# Mutating a nanobody against a SnoaL-like domain-containing protein

Target, a SnoaL-like domain-containing protein: MNAGVKDAISNIWRAAMIEKGFAEKFARDWIESWNSHDLDRILSHYSDQFEMSSPKIIQIAGEPSGTLKGKRAVGSYWRKALELIPDLRFELVTTLIGVGSITLYYKSAGGQLAAEVFYFGPDHKVFKAYAHYSLK

Starting nanobody, numbered sequentially: QVQLVESGGGLVQAGGSLRLSCAASGSTLDAYRMGWYRQAPGKQRELVAAIFDNGKINYADSVKGRFTLSRDNAKNTVYLQMNSLKPEDTAVYYCNVIGDGIYWGQGTQVTVSS

Modelled complex:
């Protein structure tokens, strides 16, 4: 294998690995941004055209697919949620690292357990996120 | 389709009590979150009290110790007991439910005279 191919493979592999320090900082900053109720700070973690999927999108945004795309659509949904639930507070339980991804396990509004998977692009912004909630 | 019917508002003197009720029809009280909001003229709507499906109840600081939220599952009804009422509690009170969608009641006027 020549040096150019090895370097390309190494760069692909490194781009897929999430650094522990980045994961820890992302978790703290993401939780703090939600608990500040600062929509611009929340959105700063995401790419402009990110995809968000959540059962709460069906319930709060009224979108039957449970999926929204882009900062404008998701931002409108999050503004509505923050206004509707002004007592929203998240509590981090643990942070998990995947391939190009981080999962936050946290207590969501009202203490409902949530697992949220975040996929990161080369710019270290979230381009996809999938939220999951406990059954009860 | 869920419909919310509010009742129990009215005029009361400061220090008095009122009990608001919100009856849900067309569905069960299997909602993620139910509660009461209020809006005074010229002000933004604000949370008063809410109960989540795990039974956790949150109150606005301004009403803690004076207002009590409760639920009667047999009647699909939530209640807001309002004691020690103050003129600043004067507002239209709205029932809200987050279930398979967001549902609001029509609002009931509470007026507290000094």
């Amino acid at each position: 294998m020549n040096a150019g191919v090895k370097d390309a493979i190494s760069n692909i592999w490194r781009a897929a690995m999430i650094e522990k320090g980045f994961a820890e900082k992302f978790a703290r900053d993401w939780i703090e941004s939600w608990n500040s109720h600062d929509l611009d700070r929340i959105l700063s973690h995401y790419s402009d055209q990110f995809e968000m999927s959540s059962p709460k999108i069906i319930q709060i945004a009224g979108e039957p697919s449970g999926t929204l795309k882009g900062k404008r659509a998701v931002g409108s949904y999050w503004r509505k949620a923050l206004e509707l639930i002004p007592d929203l507070r998240f509590e981090l339980v643990t942070t998990l690292i995947g391939v190009g991804s981080i999962t936050l396990y946290y207590k969501s509004a009202g203490g409902q357990l949530a697992a949220e998977v975040f996929y990161f692009g080369p710019d270290h912004k979230v381009f996809k996120a999938y939220a999951h909630y406990s059954l009860k | 389709q869920v419909q919310l019917v509010e009742s129990g508002g009215g005029l009361v003197q400061a220090g008095g009590s009122l009990r608001l009720s919100c009856a849900a029809s067309g569905s069960t009280l299997d909602a993620y979150r139910m509660g009461w909001y209020r809006q005074a003229p010229g002000k933004q709507r604000e949370l008063v009290a809410a109960i989540f499906d795990n039974g956790k109840i949150n109150y606005a600081d301004s009403v803690k110790g004076r207002f009590t939220l409760s639920r009667d599952n047999a009647k699909n009804t939530v209640y807001l007991q309002m004691n020690s009422l103050k003129p600043e509690d004067t507002a239209v009170y709205y029932c809200n439910v987050i279930g398979d969608g967001i549902y609001w009641g029509q609002g009931t006027q509470v007026t507290v005279s000094s």

All structures and effects described here came from computed predictions, not measurements.

## Design 1: L29S+G99S+I102V

The binder's L29, in CDR1, had no steady target contact. In CDR3, G99 hydrogen-bonded through its backbone to target Q59, and I102 rested against the target's helical residues I60 and L84.

The verdict on this trio was tighter predicted binding, making it the running best. S29 stayed free, S99 kept the bond, and V102 reached both hydrophobic partners with one carbon fewer. These unchanged contacts did not explain the gain.

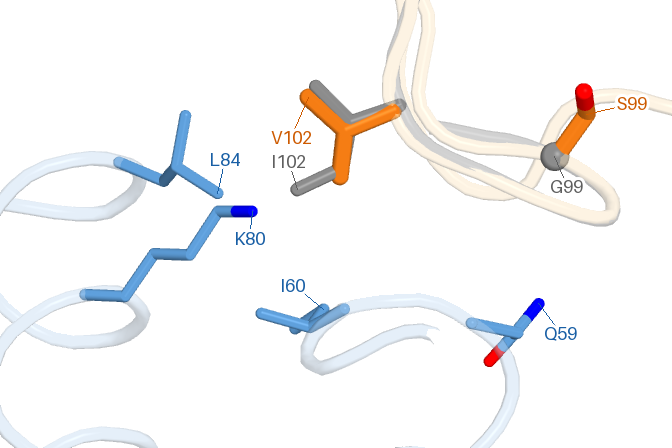
I102V and G99S near target Q59, I60 and L84, with old side chains gray, new ones orange and target residues blue. Dashes in these pictures mark polar contacts in a single prediction; the discussion ignores those that don't recur across predictions.

## Design 2: Y32K

Y32, in CDR1, lay against target K56 and hydrogen-bonded to the backbone of target A109.

Calculations indicated that Y32K strongly disfavored complex formation, and no reliable pose emerged. Replacing a ring with a positive charge beside the target's lysine may have cost packing and introduced repulsion.

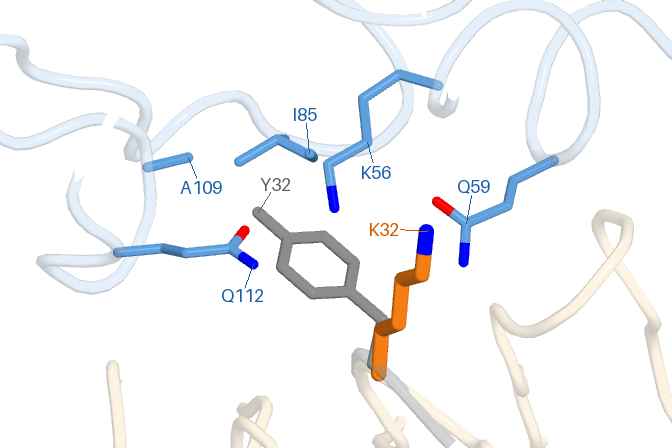
Y32K with target K56, A109 and Q112.

## Design 3: K56R+I98F+S99G

The binder's own K56, in CDR2, touched target G110. In CDR3, I98 contacted target L84, and S99 made the backbone bond to Q59.

The modelled hold on the target loosened greatly, leaving the binder's placement uncertain. Glycine at 99 had been tolerated at the start, so suspicion fell more on the bulkier arginine and phenylalanine, though neither was tested alone.

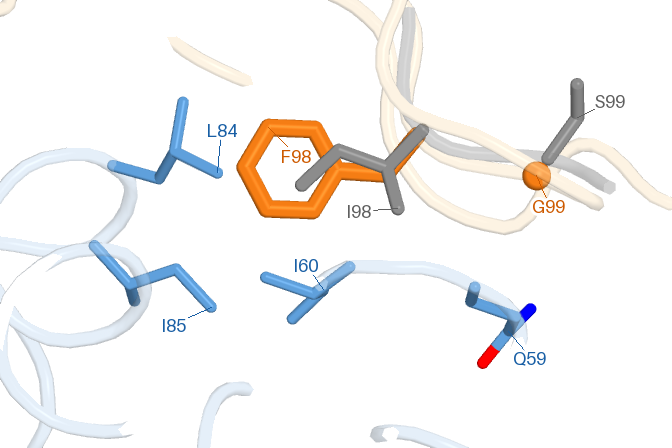
I98F and S99G with target Q59, L84 and I85.

## Design 4: V102G

V102 sat against the target's I60 and L84.

The prediction for V102G was, in short, much worse, with no trustworthy pose. Glycine offers no side chain to cover these hydrophobic residues and makes a loop more flexible, and either effect could have been responsible.

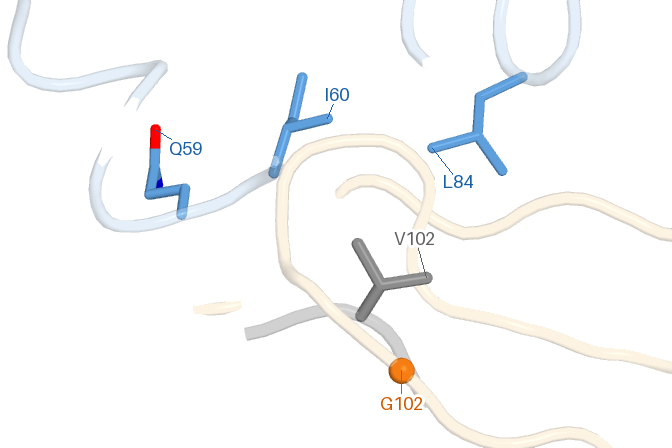
V102G with target I60 and L84.

## Design 5: N54S+D100E+V102T

N54, in CDR2, hydrogen-bonded to the backbone of target G110. D100, in CDR3, grazed target I58 and Q59, while V102 contacted I60 and L84.

Together these mutations made for a worse predicted binder. S54 kept its bond, and E100 touched target G62 and formed a backbone-to-backbone bond with Q59, while S99 lost its own. T102 retained only L84, perhaps because threonine, although shaped like valine, brings a hydroxyl to a nonpolar patch.

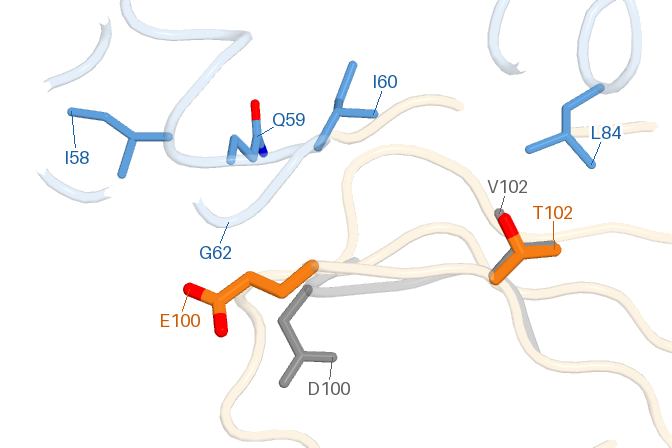
D100E and V102T with target Q59, I60, G62 and L84.

## Design 6: D30N+I98L+S99N

D30, in CDR1, leaned on target K136, I98 contacted target L84, and S99 was bonded to Q59.

This combination was predicted to weaken binding sharply. N30 left K136, L98 and N99 only brushed the target, and V102 lost I60. New backbone bonds from the binder's D100 and G101 to Q59 suggested that CDR3 had shifted, possibly at the expense of hydrophobic packing.

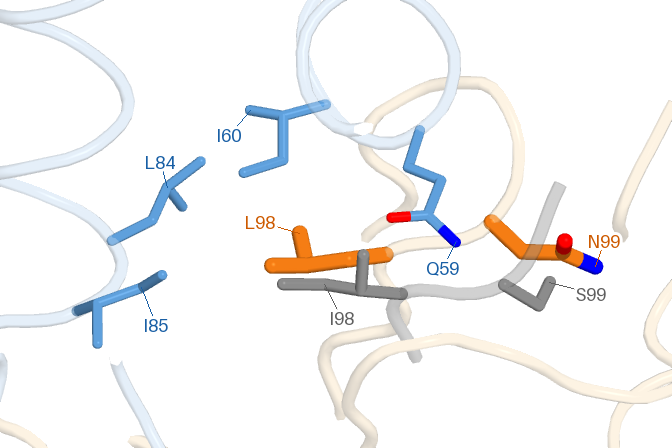
I98L and S99N with target Q59, I60, L84 and I85.

## Design 7: F52L+D53R+G101A

In CDR2, F52 covered target A109 and G110, and D53 touched target K136. G101, in CDR3, hardly reached Q59.

The model had this variant binding far more loosely and could not place it with confidence. Losing the flat ring or setting arginine beside a lysine could each have hurt, but the mutations were not separated.

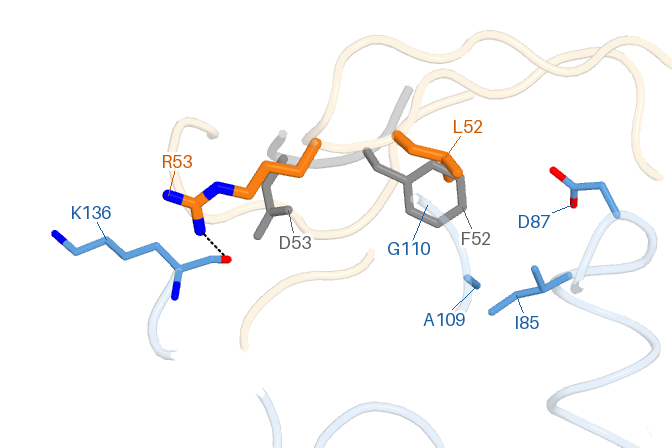
F52L and D53R with target A109, G110 and K136.

## Design 8: F52Y

The ring of F52 lay over target A109 and G110, where a strand meets a loop.

Calculations indicated that F52Y favored complex formation, and it became the running best. Y52 preserved both contacts and added a hydrogen bond to target D87. The likely reason was its hydroxyl, which could reach the carboxylate without sacrificing the ring's fit over two small residues.

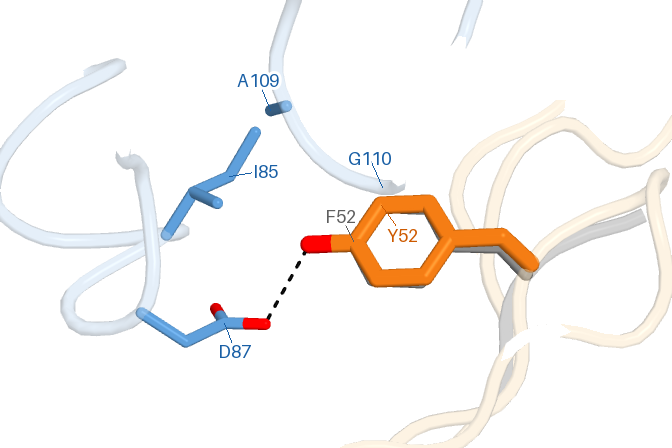
F52Y with target D87, A109 and G110.

## Design 9: S29M+D30E+N96I

S29 had no lasting target contact, the backbone of D30 hydrogen-bonded to target K136, and N96, in CDR3, skimmed target L84.

With these mutations, the predicted hold loosened. M29 remained free, I96 still only skimmed L84, and E30 formed a salt bridge with K136. However, the binder's I98 traded L84 and I85 for Q59, and Y32 lost its bond to A109. The salt bridge apparently could not offset the disturbed packing.

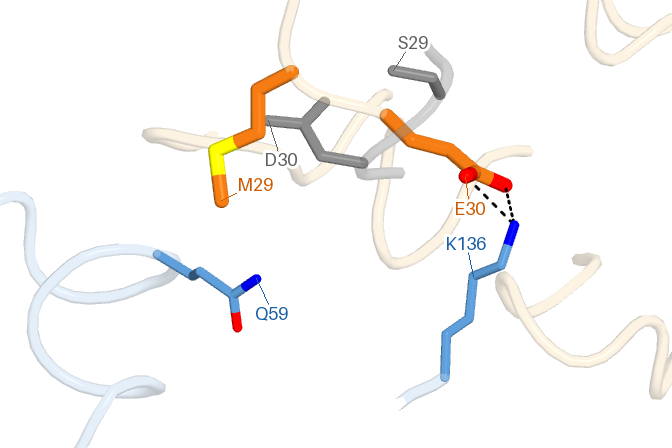
D30E and S29M with target Q59 and K136.

## Design 10: D30F

D30 met the target through its backbone bond to the loop residue K136.

In a word, the prediction for D30F was neutral, and the running best stayed as it was. F30 made no steady contact, suggesting that the bond at this position contributed little.

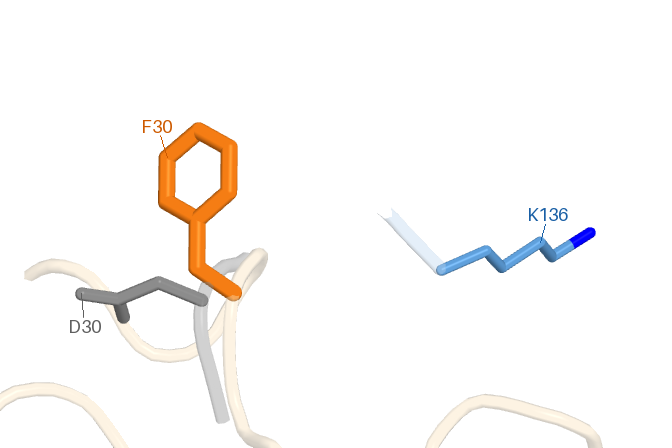
D30F with target K136.

## Design 11: K56N+N58K+V102W

In CDR2, the binder's K56 touched target G110, and N58 both packed against and hydrogen-bonded to target D87. V102 contacted I60 and L84.

This set made for a far worse predicted binder. N56 bonded to the G110 backbone, and W102 added target Y77, K80 and A81 to its partners. Yet K58 only touched D87, and Y52 also lost its bond to that aspartate. The extra surface probably did not compensate for the broken hydrogen bonds.

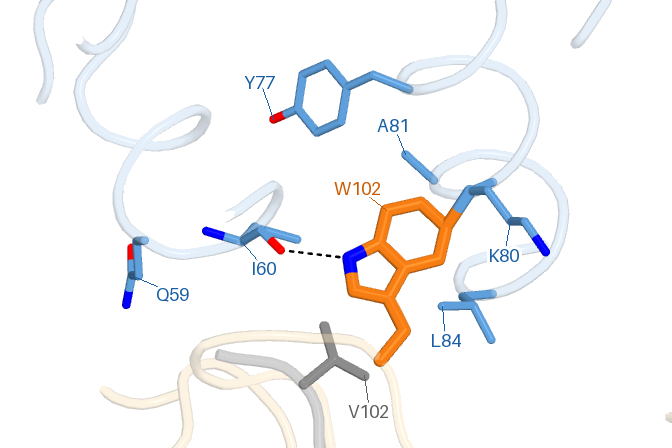
V102W with target I60, Y77, K80, A81 and L84.

## Design 12: T28I+Y32F+D53E

T28, in CDR1, had no steady partner. Y32 contacted target K56 and Q112 and bonded to the A109 backbone, while D53 touched target K136.

These mutations were predicted to strengthen binding and were carried into the running best. I28 stayed free, E53 still touched K136, and F32 kept only target K56. The contacts offered no clear reason for the gain, but showed that the bond to A109 was dispensable in this combination.

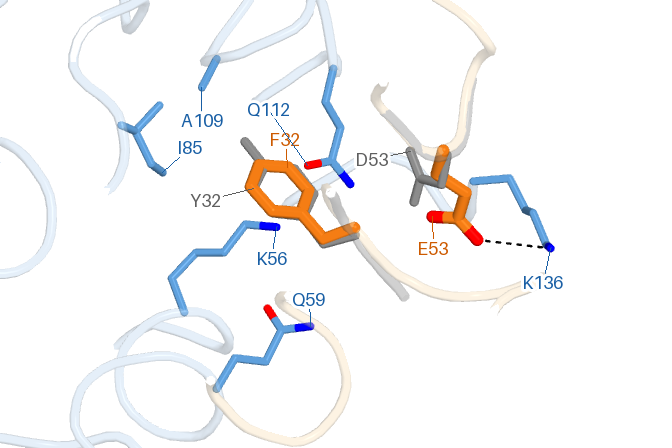
Y32F and D53E with target K56, A109, Q112 and K136.

## Design 13: R33V+N96S+S99T

R33, in CDR1, bonded to the target's L84 backbone, packed against I85 and formed a salt bridge with D87. N96 skimmed L84, and S99 was bonded to Q59.

Predicted binding was much looser. T99 kept its bond, but V33 and S96 had no steady contacts, and the binder's L47 and I98 lost D87 and I85, respectively. Removing arginine was the likeliest cause, since a short, uncharged valine cannot supply its reach or polar interactions.

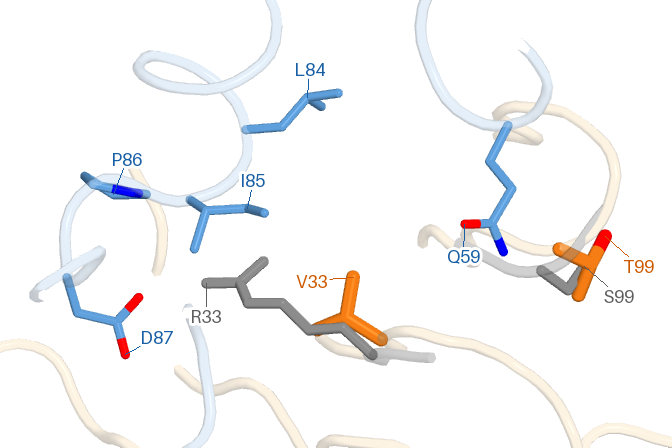
R33V and S99T with target Q59, L84, I85 and D87.

## Design 14: G101W

G101 made only glancing contact with target Q59.

Calculations indicated that G101W strongly disfavored complex formation. W101 reached target G62, while the binder's F32 moved from target K56 to A109. The large ring may have displaced neighboring loops, or CDR3 may have needed glycine's backbone freedom.

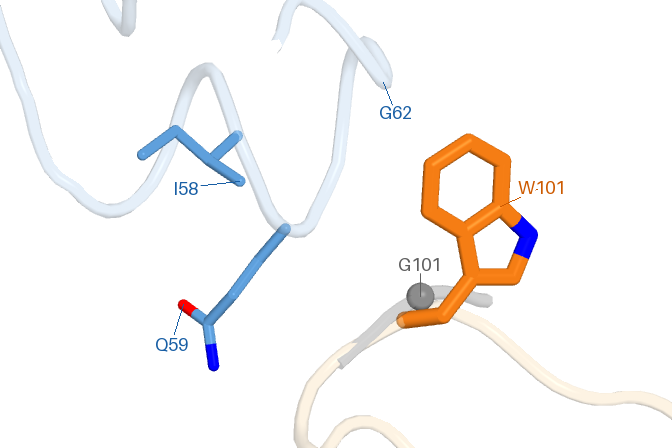
G101W with target I58, Q59 and G62.

## Design 15: F32V+S99A+V102D

F32 lay against target K56, S99 was bonded to Q59, and V102 contacted I60 and L84.

The modelled hold loosened considerably. V32 touched Q59 instead of K56, and A99 lost the backbone bond, although G101 gained one to Q59. D102 formed a salt bridge with target K80 and kept L84 but lost I60. A charge was plausibly a poor substitute for nonpolar cover, though the other mutations may also have hurt.

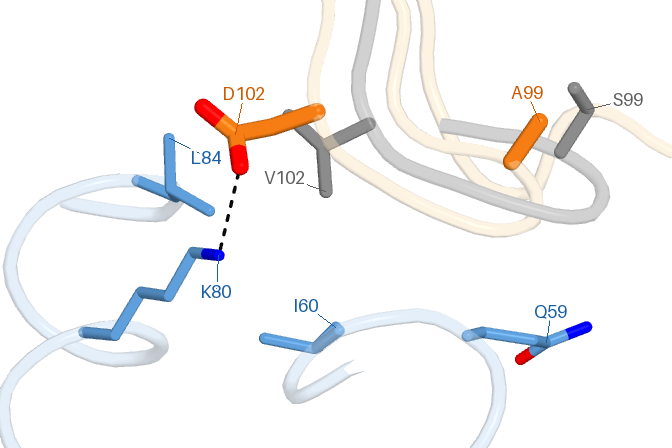
V102D and S99A with target Q59, I60, K80 and L84.

## Design 16: F32L+Y52P+N96S

F32 rested on target K56, Y52 covered D87, A109 and G110 while hydrogen-bonding to D87, and N96 skimmed L84.

The prediction was, simply put, far worse, with no dependable pose. Two aromatic rings were removed at once, and proline could also have distorted CDR2, so no single mutation could be blamed.

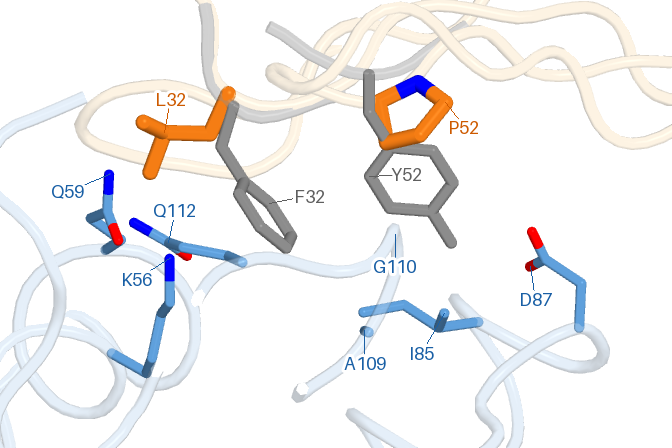
F32L and Y52P with target K56, D87, A109 and G110.

## The overall best and what the predictions favored

Design 12 was the overall best, carrying T28I+L29S+Y32F+F52Y+D53E+G99S+I102V. It had a confidently modelled interface and was predicted to bind far better than the starting nanobody.

Final sequence: QVQLVESGGGLVQAGGSLRLSCAASGSISDAFRMGWYRQAPGKQRELVAAIYENGKINYADSVKGRFTLSRDNAKNTVYLQMNSLKPEDTAVYYCNVISDGVYWGQGTQVTVSS

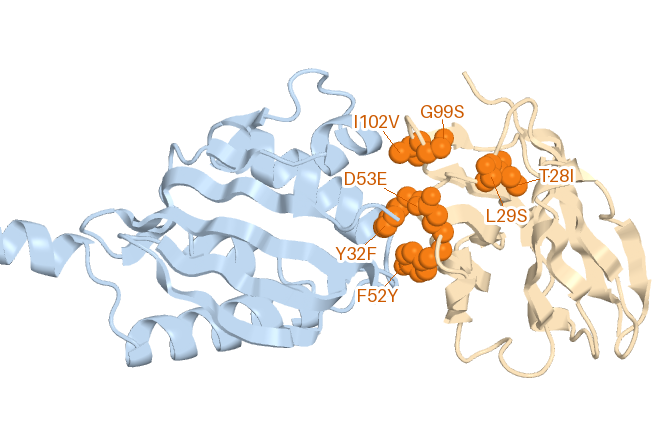
The whole final complex, with the target pale blue, the binder pale orange and side chains differing from the start as orange spheres.

The predictions favored moderately sized hydrophobic side chains over target I60, L84 and I85, supplied by the binder's I98 and V102. Framework residues completed this area, with W104 against L84, Y37 bonded to its backbone, and L47 on P86 and D87.

Around target D87, they favored a salt bridge from R33 and hydrogen bonds from N58 and Y52, whose hydroxyl was the only gain isolated by a single mutation. Aromatic rings suited binder positions 32 and 52, facing target K56 and A109/G110, respectively. The best design also kept an acidic residue at 53 beside target K136, a bond from N54 to the G110 backbone, and one from the S99 backbone to Q59.

The clearest things to avoid were lysine at binder position 32, tryptophan at 101 and glycine at 102. Polar or very bulky residues at 102, and replacements for R33 or I98, also fared poorly, though only in combinations. The predictions favored preserving the central packing and the bonds to D87 over adding peripheral salt bridges or surface.